# Designing a minibinder for a universal stress protein

Our starting design is a 74-residue minibinder that lays a short strand along a strand of its target and rests a helix beside it. The target is a universal stress protein from Pseudohalioglobus lutimaris. Every structure and outcome we discuss is computed, and none is measured.

Target sequence: MISVNILAAIDFSDATNRLVPAITQFSKAHDAKVWLIHVAEEEPPGGFEVHSTTLRDAVAETYRDEHKRLQELAKELRDQKIDATALLIRGPAAETILQEAERLDTGAIIIGSHGHGALHDVLMGSTGSSVLRQSHCPVVVVPIRG

Starting binder: MSLLFFIILVFPPPENMEERYEQYQKIFKTTIALLEKLVKKNPGNEEYKKYLEETKKQLEEFKRLYEEYLERKR

Structure prediction before any mutation:
Amino acid sequence: MISVNILAAIDFSDATNRLVPAITQFSKAHDAKVWLIHVAEEEPPGGFEVHSTTLRDAVAETYRDEHKRLQELAKELRDQKIDATALLIRGPAAETILQEAERLDTGAIIIGSHGHGALHDVLMGSTGSSVLRQSHCPVVVVPIRG
Amino acid sequence: MSLLFFIILVFPPPENMEERYEQYQKIFKTTIALLEKLVKKNPGNEEYKKYLEETKKQLEEFKRLYEEYLERKR
């Protein structure tokens, strides 16, 4: 009856291999629509870009590669019959994640962390810590070991 | 399939909490049901038992925060 929207944050670290199975399981249990979000690092100021065509081309190629990789992950989920959509956005990571969670009327944000078994022992990067402190919806933390 | 650990954290309610309450409550209840299945299938796994207990506590805290939100809106 009530549809559930899930926003899952992907950073393309080695931890992504552990996060995708968790997203899959959680999404199927909730019969949810999944938004896979990656927030890309902001580019240097525009004046610098004008003077460095090689740097600008490298940044653009990285952005296209991340977008393609994120779309491939979304396709993997869709192949498993999960309603999944890729979102690649430039900006400050935590603020963007929180903004999109509000825009999408999100029921849960999924993030990865180095887990030690208890909530108080979860080790977070600056993005994850900011999301946990500021989120107005539930945040699902997936402990990633190794 | 013992890959999944769910930790759900509850923050102060948003301005439109009444509209979101059912969705959030569903998230908690469904996650608890999943953890109960994991605990049943893995009776020796103390981490799953801890996650289940913590998630139940967070649901009760969520309900309490919602009741406070409703009182303030009166």
């Amino acid at each position: 009856m009530i549809s559930v929207n899930i926003l899952a944050a992907i950073d393309f670290s080695d931890a992504t291999n552990r996060l995708v199975p968790a997203i899959t399981q959680f999404s199927k249990a909730h019969d949810a629509k999944v938004w896979l979000i990656h927030v890309a690092e902001e580019e240097p100021p525009g004046g610098f870009e004008v003077h460095s065509t090689t740097l600008r081309d490298a940044v653009a190629e990285t952005y296209r590669d991340e977008h393609k990789r994120l779309q491939e992950l979304a396709k993997e989920l869709r192949d498993q019959k999960i309603d999944a959509t890729a979102l690649l956005i430039r900006g400050p990571a935590a603020e963007t994640i929180l903004q999109e969670a509000e825009r999408l009327d999100t029921g849960a944000i999924i993030i990865g962390s180095h887990g030690h078994g208890a909530l108080h022992d979860v080790l977070m990067g600056s993005t994850g810590s900011s999301v946990l402190r500021q989120s107005h919806c539930p945040v699902v933390v997936v402990p990633i070991r190794g | 399939m013992s890959l999944l650990f769910f930790i759900i954290l509850v923050f102060p309610p948003p301005e439109n909490m009444e509209e979101r309450y059912e969705q959030y409550q569903k998230i908690f209840k469904t996650t608890i049901a999943l953890l109960e299945k994991l605990v049943k299938k893995n009776p020796g796994n103390e981490e799953y038992k801890k996650y289940l207990e913590e998630t139940k506590k967070q649901l009760e805290e969520f309900k309490r925060l919602y009741e406070e939100y409703l009182e303030r809106k009166r």

The binder's I7 and L9 form backbone hydrogen bonds with target V141 and V139. Its first helix covers target F26, H30 and P138, while binder R20 and E47 form salt bridges. Each trial mutates the best binder so far, the template, and is compared with it.

## Trial 1: F to H at position 6

F to H at position 6 leaves predicted affinity about the same. On the binder's strand, phenylalanine only grazes target V140 and V141. Histidine contacts target P143 and pairs its backbone with V141, but these contacts bring no evident gain, and F6 stays.

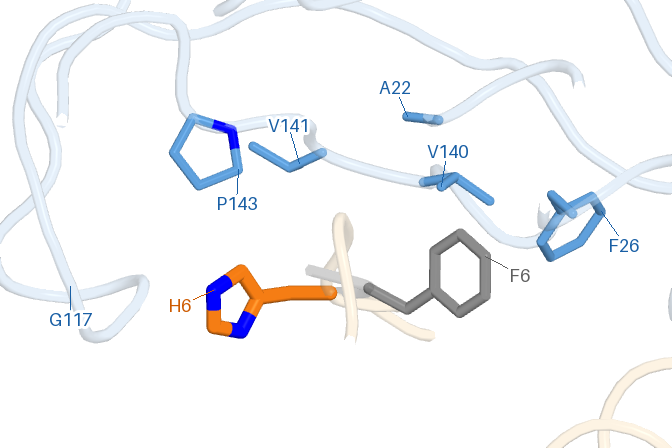
Position 6, with the old F in gray, the new H in orange, and target residues including V141 and P143 in blue. Each close-up shows one of several predicted models, with close polar atoms joined by dashes; the description keeps to bonds found in a majority of the models.

## Trial 2: F to K at position 11, Q to V at position 23

Together, F to K at position 11 and Q to V at position 23 are predicted to boost binding greatly. In the loop, phenylalanine hardly reaches target S135, whereas lysine lies against Q134 and H136 and hydrogen bonds to H136 through its own backbone. In the first helix, valine gives up glutamine's hydrogen bonds to target D105 and G107 but still touches I2. Lysine may suit this polar loop better, though we cannot divide the credit. Both mutations enter the template.

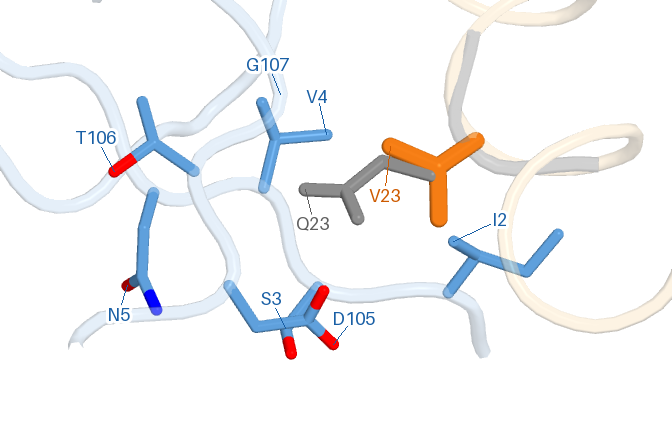
Q to V at position 23, near target I2, D105 and G107.

## Trial 3: R to W at position 20, E to R at position 54

With R to W at position 20 and E to R at position 54, predicted affinity decreases sharply. The template's R20 pairs with target E102, and its E54, in the second helix, touches target L119. The variant cannot be placed reliably. Tryptophan cannot form that salt bridge, but the charge reversal at 54 could also be responsible.

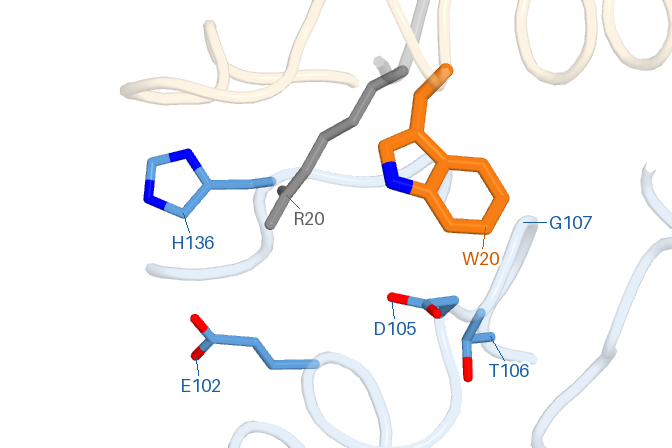
R to W at position 20, near target E102 and D105.

## Trial 4: F to Y at position 5

F to Y at position 5 is predicted to diminish binding. Either ring, in the binder's opening loop, sits against target Q25, F26 and V140. Farther along, the backbone hydrogen bond to target H136 passes from binder K11 to P12, and binder Y24 loses touch with H136. The local contacts do not explain the decline, and we keep phenylalanine.

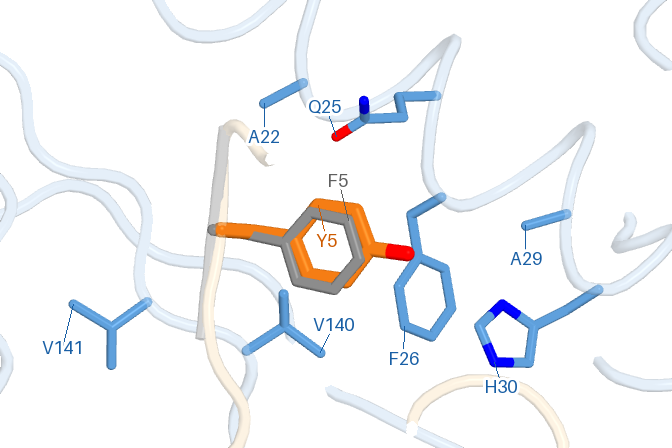
F to Y at position 5, beside target Q25, F26 and V140.

## Trial 5: L to P at position 3, I to V at position 7

Predicted affinity increases with L to P at position 3 and I to V at position 7. Leucine just brushes target Q25, while proline nestles against P21, A22 and Q25. On the strand, position 7 trades target V140 for P138. A stiffer loop or a smaller strand residue may seat this segment better, and both carry forward.

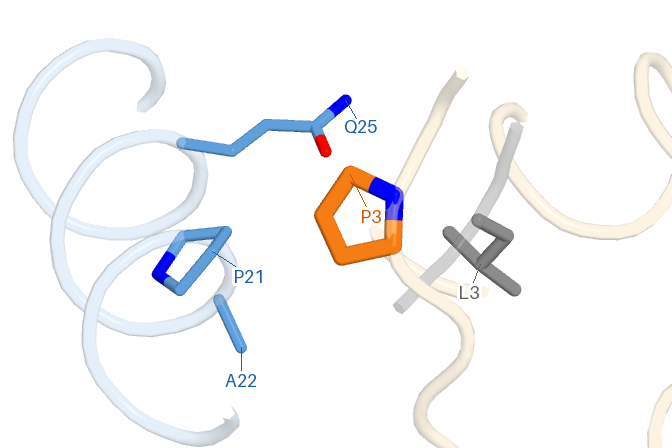
L to P at position 3, beside target P21, A22 and Q25.

## Trial 6: V to D at position 10

V to D at position 10 is predicted to diminish binding severely. This loop valine makes only light contact with target L132 and R133, yet with aspartate no dependable complex emerges. Perhaps a negative charge is costly so near a hydrophobic surface.

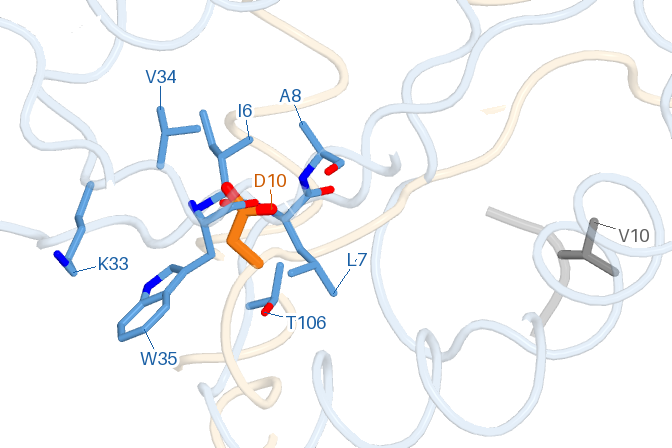
V to D at position 10, with the variant overlaid on the template's pose and target I6, L7 and W35 among the residues drawn.

## Trial 7: F to Y at position 5

On the current template, F to Y at position 5 is predicted to boost binding. Both rings contact target A22, F26, V140 and V142, so we see no new partner to explain the gain. The template has acquired P3 and V7 since trial 4, which suggests that the hydroxyl's value depends on how its neighbours seat the ring. Y5 joins the template.

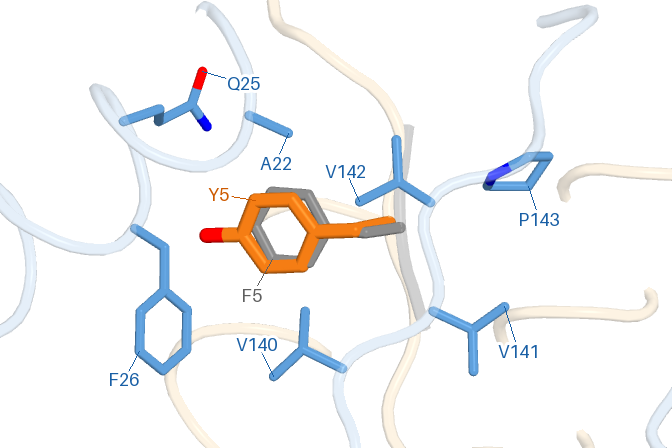
F to Y at position 5, among target A22, F26, V140 and V142.

## Trial 8: R to N at position 20, E to F at position 47

Combining R to N at position 20 with E to F at position 47, we see a large decrease in predicted affinity. The salt bridge from position 20 to target D105 becomes a neutral hydrogen bond. In the second helix, phenylalanine still touches target H116 but cannot make glutamate's hydrogen bond to it. Either loss could matter.

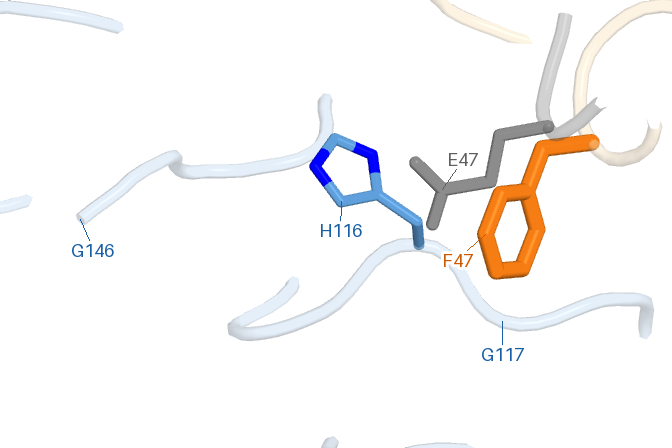
E to F at position 47, near target H116 and G117.

## Trial 9: V to T at position 7, K to F at position 26

V to T at position 7 with K to F at position 26 is predicted to diminish binding greatly. Valine rests on target P138, and lysine, in the first helix, skims A29 and H30. The variant's placement is uncertain, so we can only suspect a hydroxyl in a nonpolar spot or an awkwardly bulky ring.

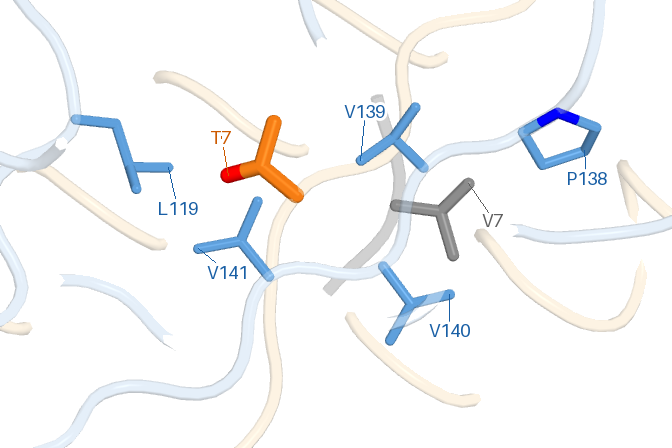
V to T at position 7, near target P138 and V140.

## Trial 10: K to M at position 11, E to Q at position 22

After K to M at position 11 and E to Q at position 22, predicted affinity decreases steeply. Lysine's contacts with target Q134 and H136 disappear, as does glutamate's faint touch on I2, and neither replacement engages the target consistently. Losing the hold on H136 seems the likelier cause, but no variant isolates it.

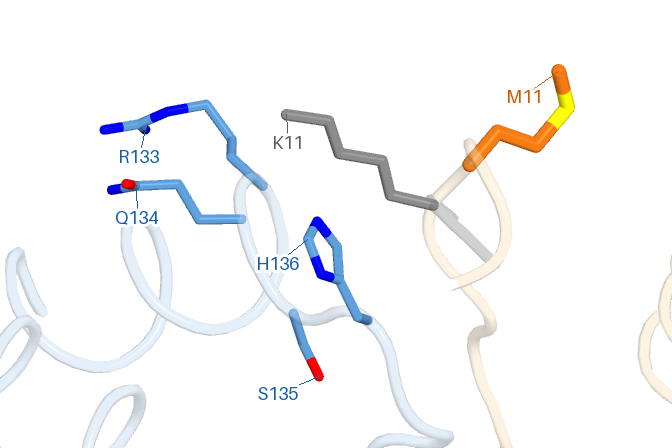
K to M at position 11, near target Q134 and H136.

## Trial 11: Y to H at position 24, K to R at position 50

Y to H at position 24 and K to R at position 50 together bring a large decrease in predicted affinity. Histidine keeps tyrosine's contacts with target C137 and P138, while arginine, in the second helix, loosens lysine's contact with A118. These shifts hardly explain so much, although a smaller, more polar ring may cover P138 less well.

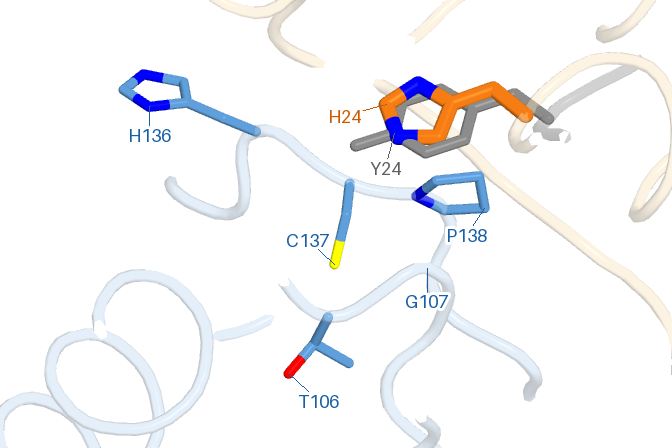
Y to H at position 24, beside target C137 and P138.

## Trial 12: I to V at position 27, L to Y at position 34

I to V at position 27 plus L to Y at position 34 is predicted to boost binding. Both lie in the first helix. Valine lets go of target H30 but keeps F26 and P138, and tyrosine leans on Q25, which leucine scarcely reaches. Binder Y5 now contacts Q25 too. The helix may settle more comfortably, and we carry both forward.

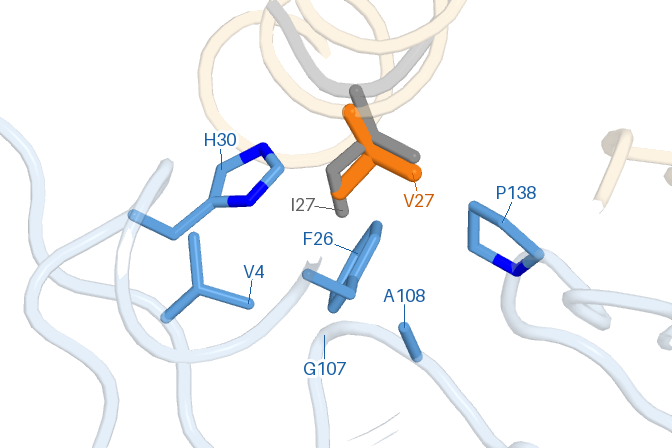
I to V at position 27, near target F26, H30 and P138.

## Trial 13: V to Y at position 23, Y to H at position 51

With V to Y at position 23 and Y to H at position 51, predicted affinity decreases heavily. Valine touches target I2, while the second helix's tyrosine contacts P143 and hydrogen bonds to the backbone of G117. The variant finds no reliable position. Tyrosine may crowd I2, or histidine may be too short to reach G117.

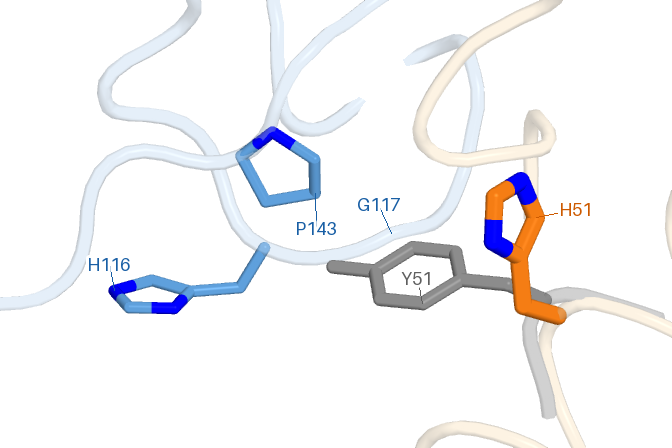
Y to H at position 51, overlaid on the template's pose near target H116, G117 and P143.

## Trial 14: K to R at position 26

K to R at position 26 makes little difference to predicted binding. Arginine preserves the hydrogen bond to the backbone of target I2 and drops the contact with H30. Either long, basic side chain seems adequate, and lysine stays.

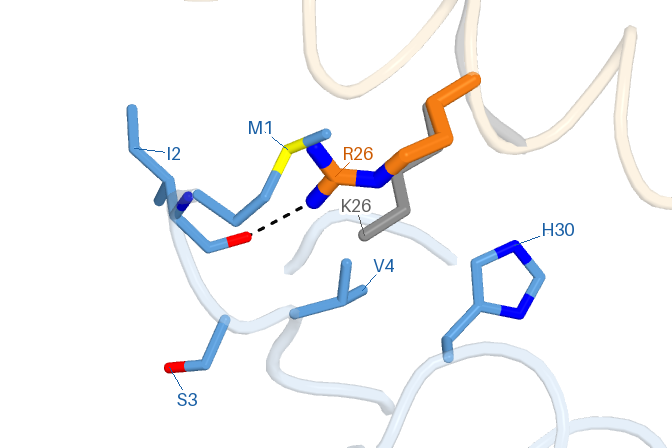
K to R at position 26, near target I2 and H30.

## Trial 15: K to W at position 50

Predicted affinity holds steady with K to W at position 50. Lysine grazes target G117, and tryptophan only skims G117 and L119. The large ring apparently finds little to bury itself against, so we keep lysine.

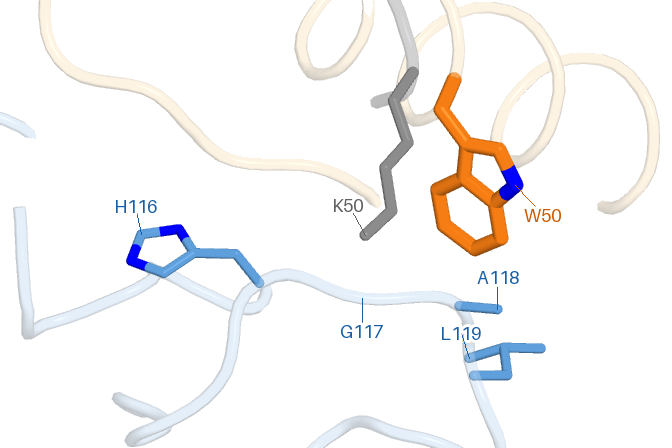
K to W at position 50, near target G117 and L119.

## Trial 16: F to I at position 28, Y to K at position 34

F to I at position 28 with Y to K at position 34 is predicted to diminish binding. Position 28 loses its faint contact with target P138. Lysine still touches target Q25, but binder Y5 no longer does. Either aromatic ring may help support the first helix.

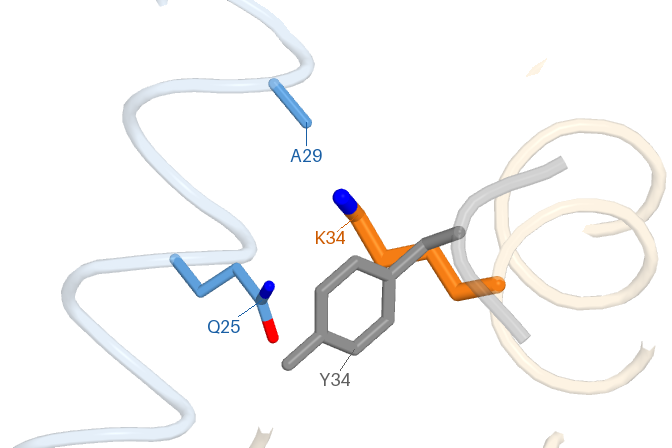
Y to K at position 34, near target Q25 and A29.

## Trial 17: K to R at position 11

K to R at position 11 leaves predicted binding essentially unchanged. Arginine retains the backbone hydrogen bond to target H136 and adds a bond to the backbone of R133, but no longer lies against H136. The exchange may simply balance out, and lysine remains.

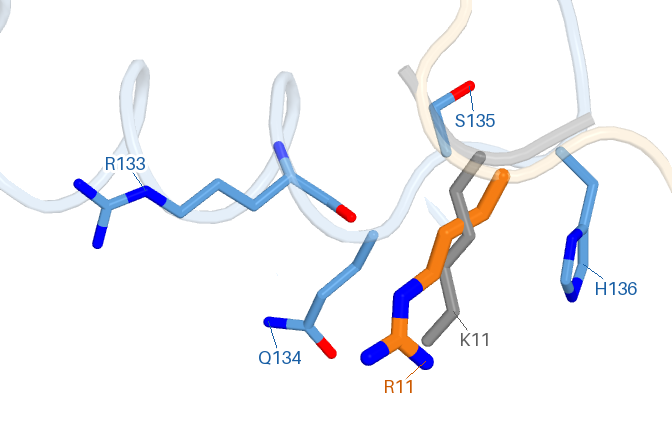
K to R at position 11, near target R133 and H136.

## Trial 18: V to Q at position 10, Y to W at position 34

With V to Q at position 10 and Y to W at position 34, predicted affinity stays level. Glutamine trades valine's contact with target L119 for a light touch on L132 and R133, and tryptophan takes tyrosine's place against Q25. Unless the effects cancel, position 10 accepts a neutral polar residue more readily than aspartate. The template stands.

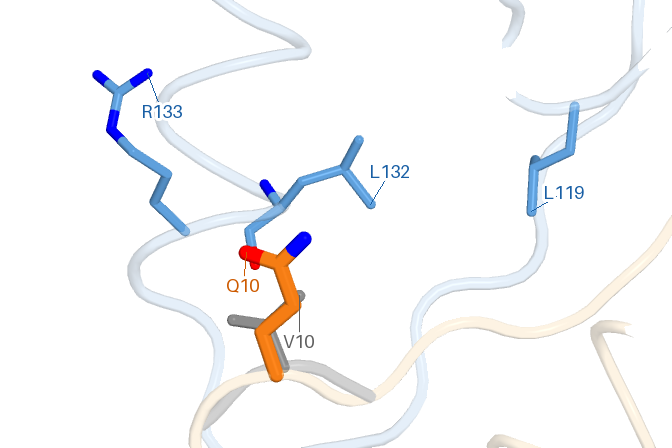
V to Q at position 10, near target L119, L132 and R133.

## What this target wants

The best design is the template from trial 12, whose predicted affinity is far above that of our starting design. It carries the mutations P3, Y5, V7, K11, V23, V27 and Y34, and its interface is modelled with confidence.

Final binder: MSPLYFVILVKPPPENMEERYEVYQKVFKTTIAYLEKLVKKNPGNEEYKKYLEETKKQLEEFKRLYEEYLERKR

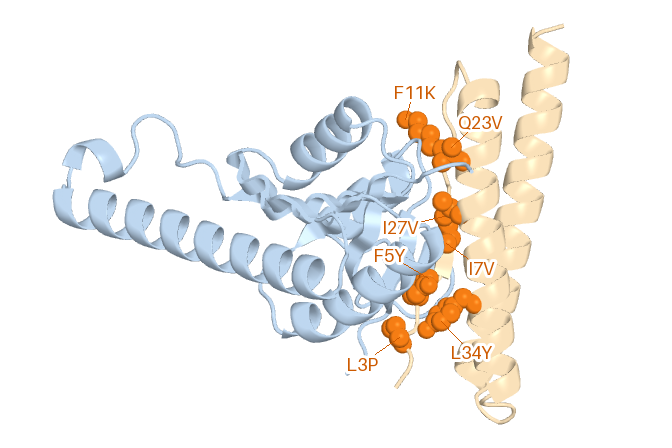
The final complex, with the target pale blue, the binder pale orange, and side chains that differ from the start as orange spheres.

The predictions favor a nonpolar strand paired with the target's own, now through the backbones of binder F6 and I8 at target V141 and V139. Ahead of it, they favor proline at 3 and an aromatic ring at 5 against the target helix around A22, with tyrosine preferred only in the later setting. Binder V7, Y24 and V27 cover target P138, V23 meets I2, and a large aromatic at 34 meets Q25.

Around that core, they favor lysine or arginine at 11 beside target H136, and at 26 beside I2. They also favor keeping binder R20 near target E102 and D105, E47 near R145, and Y51 against G117 and P143. Many of these preferences come from paired mutations and remain tentative.

Extra bulk at 50 brings no predicted gain. The clearest thing to avoid is aspartate at 10, and the paired trials warn against removing the charge at 11, 20 or 47, putting threonine at 7 or a bulky ring at 23 or 26, and replacing the tyrosines at 24 and 51 with histidine.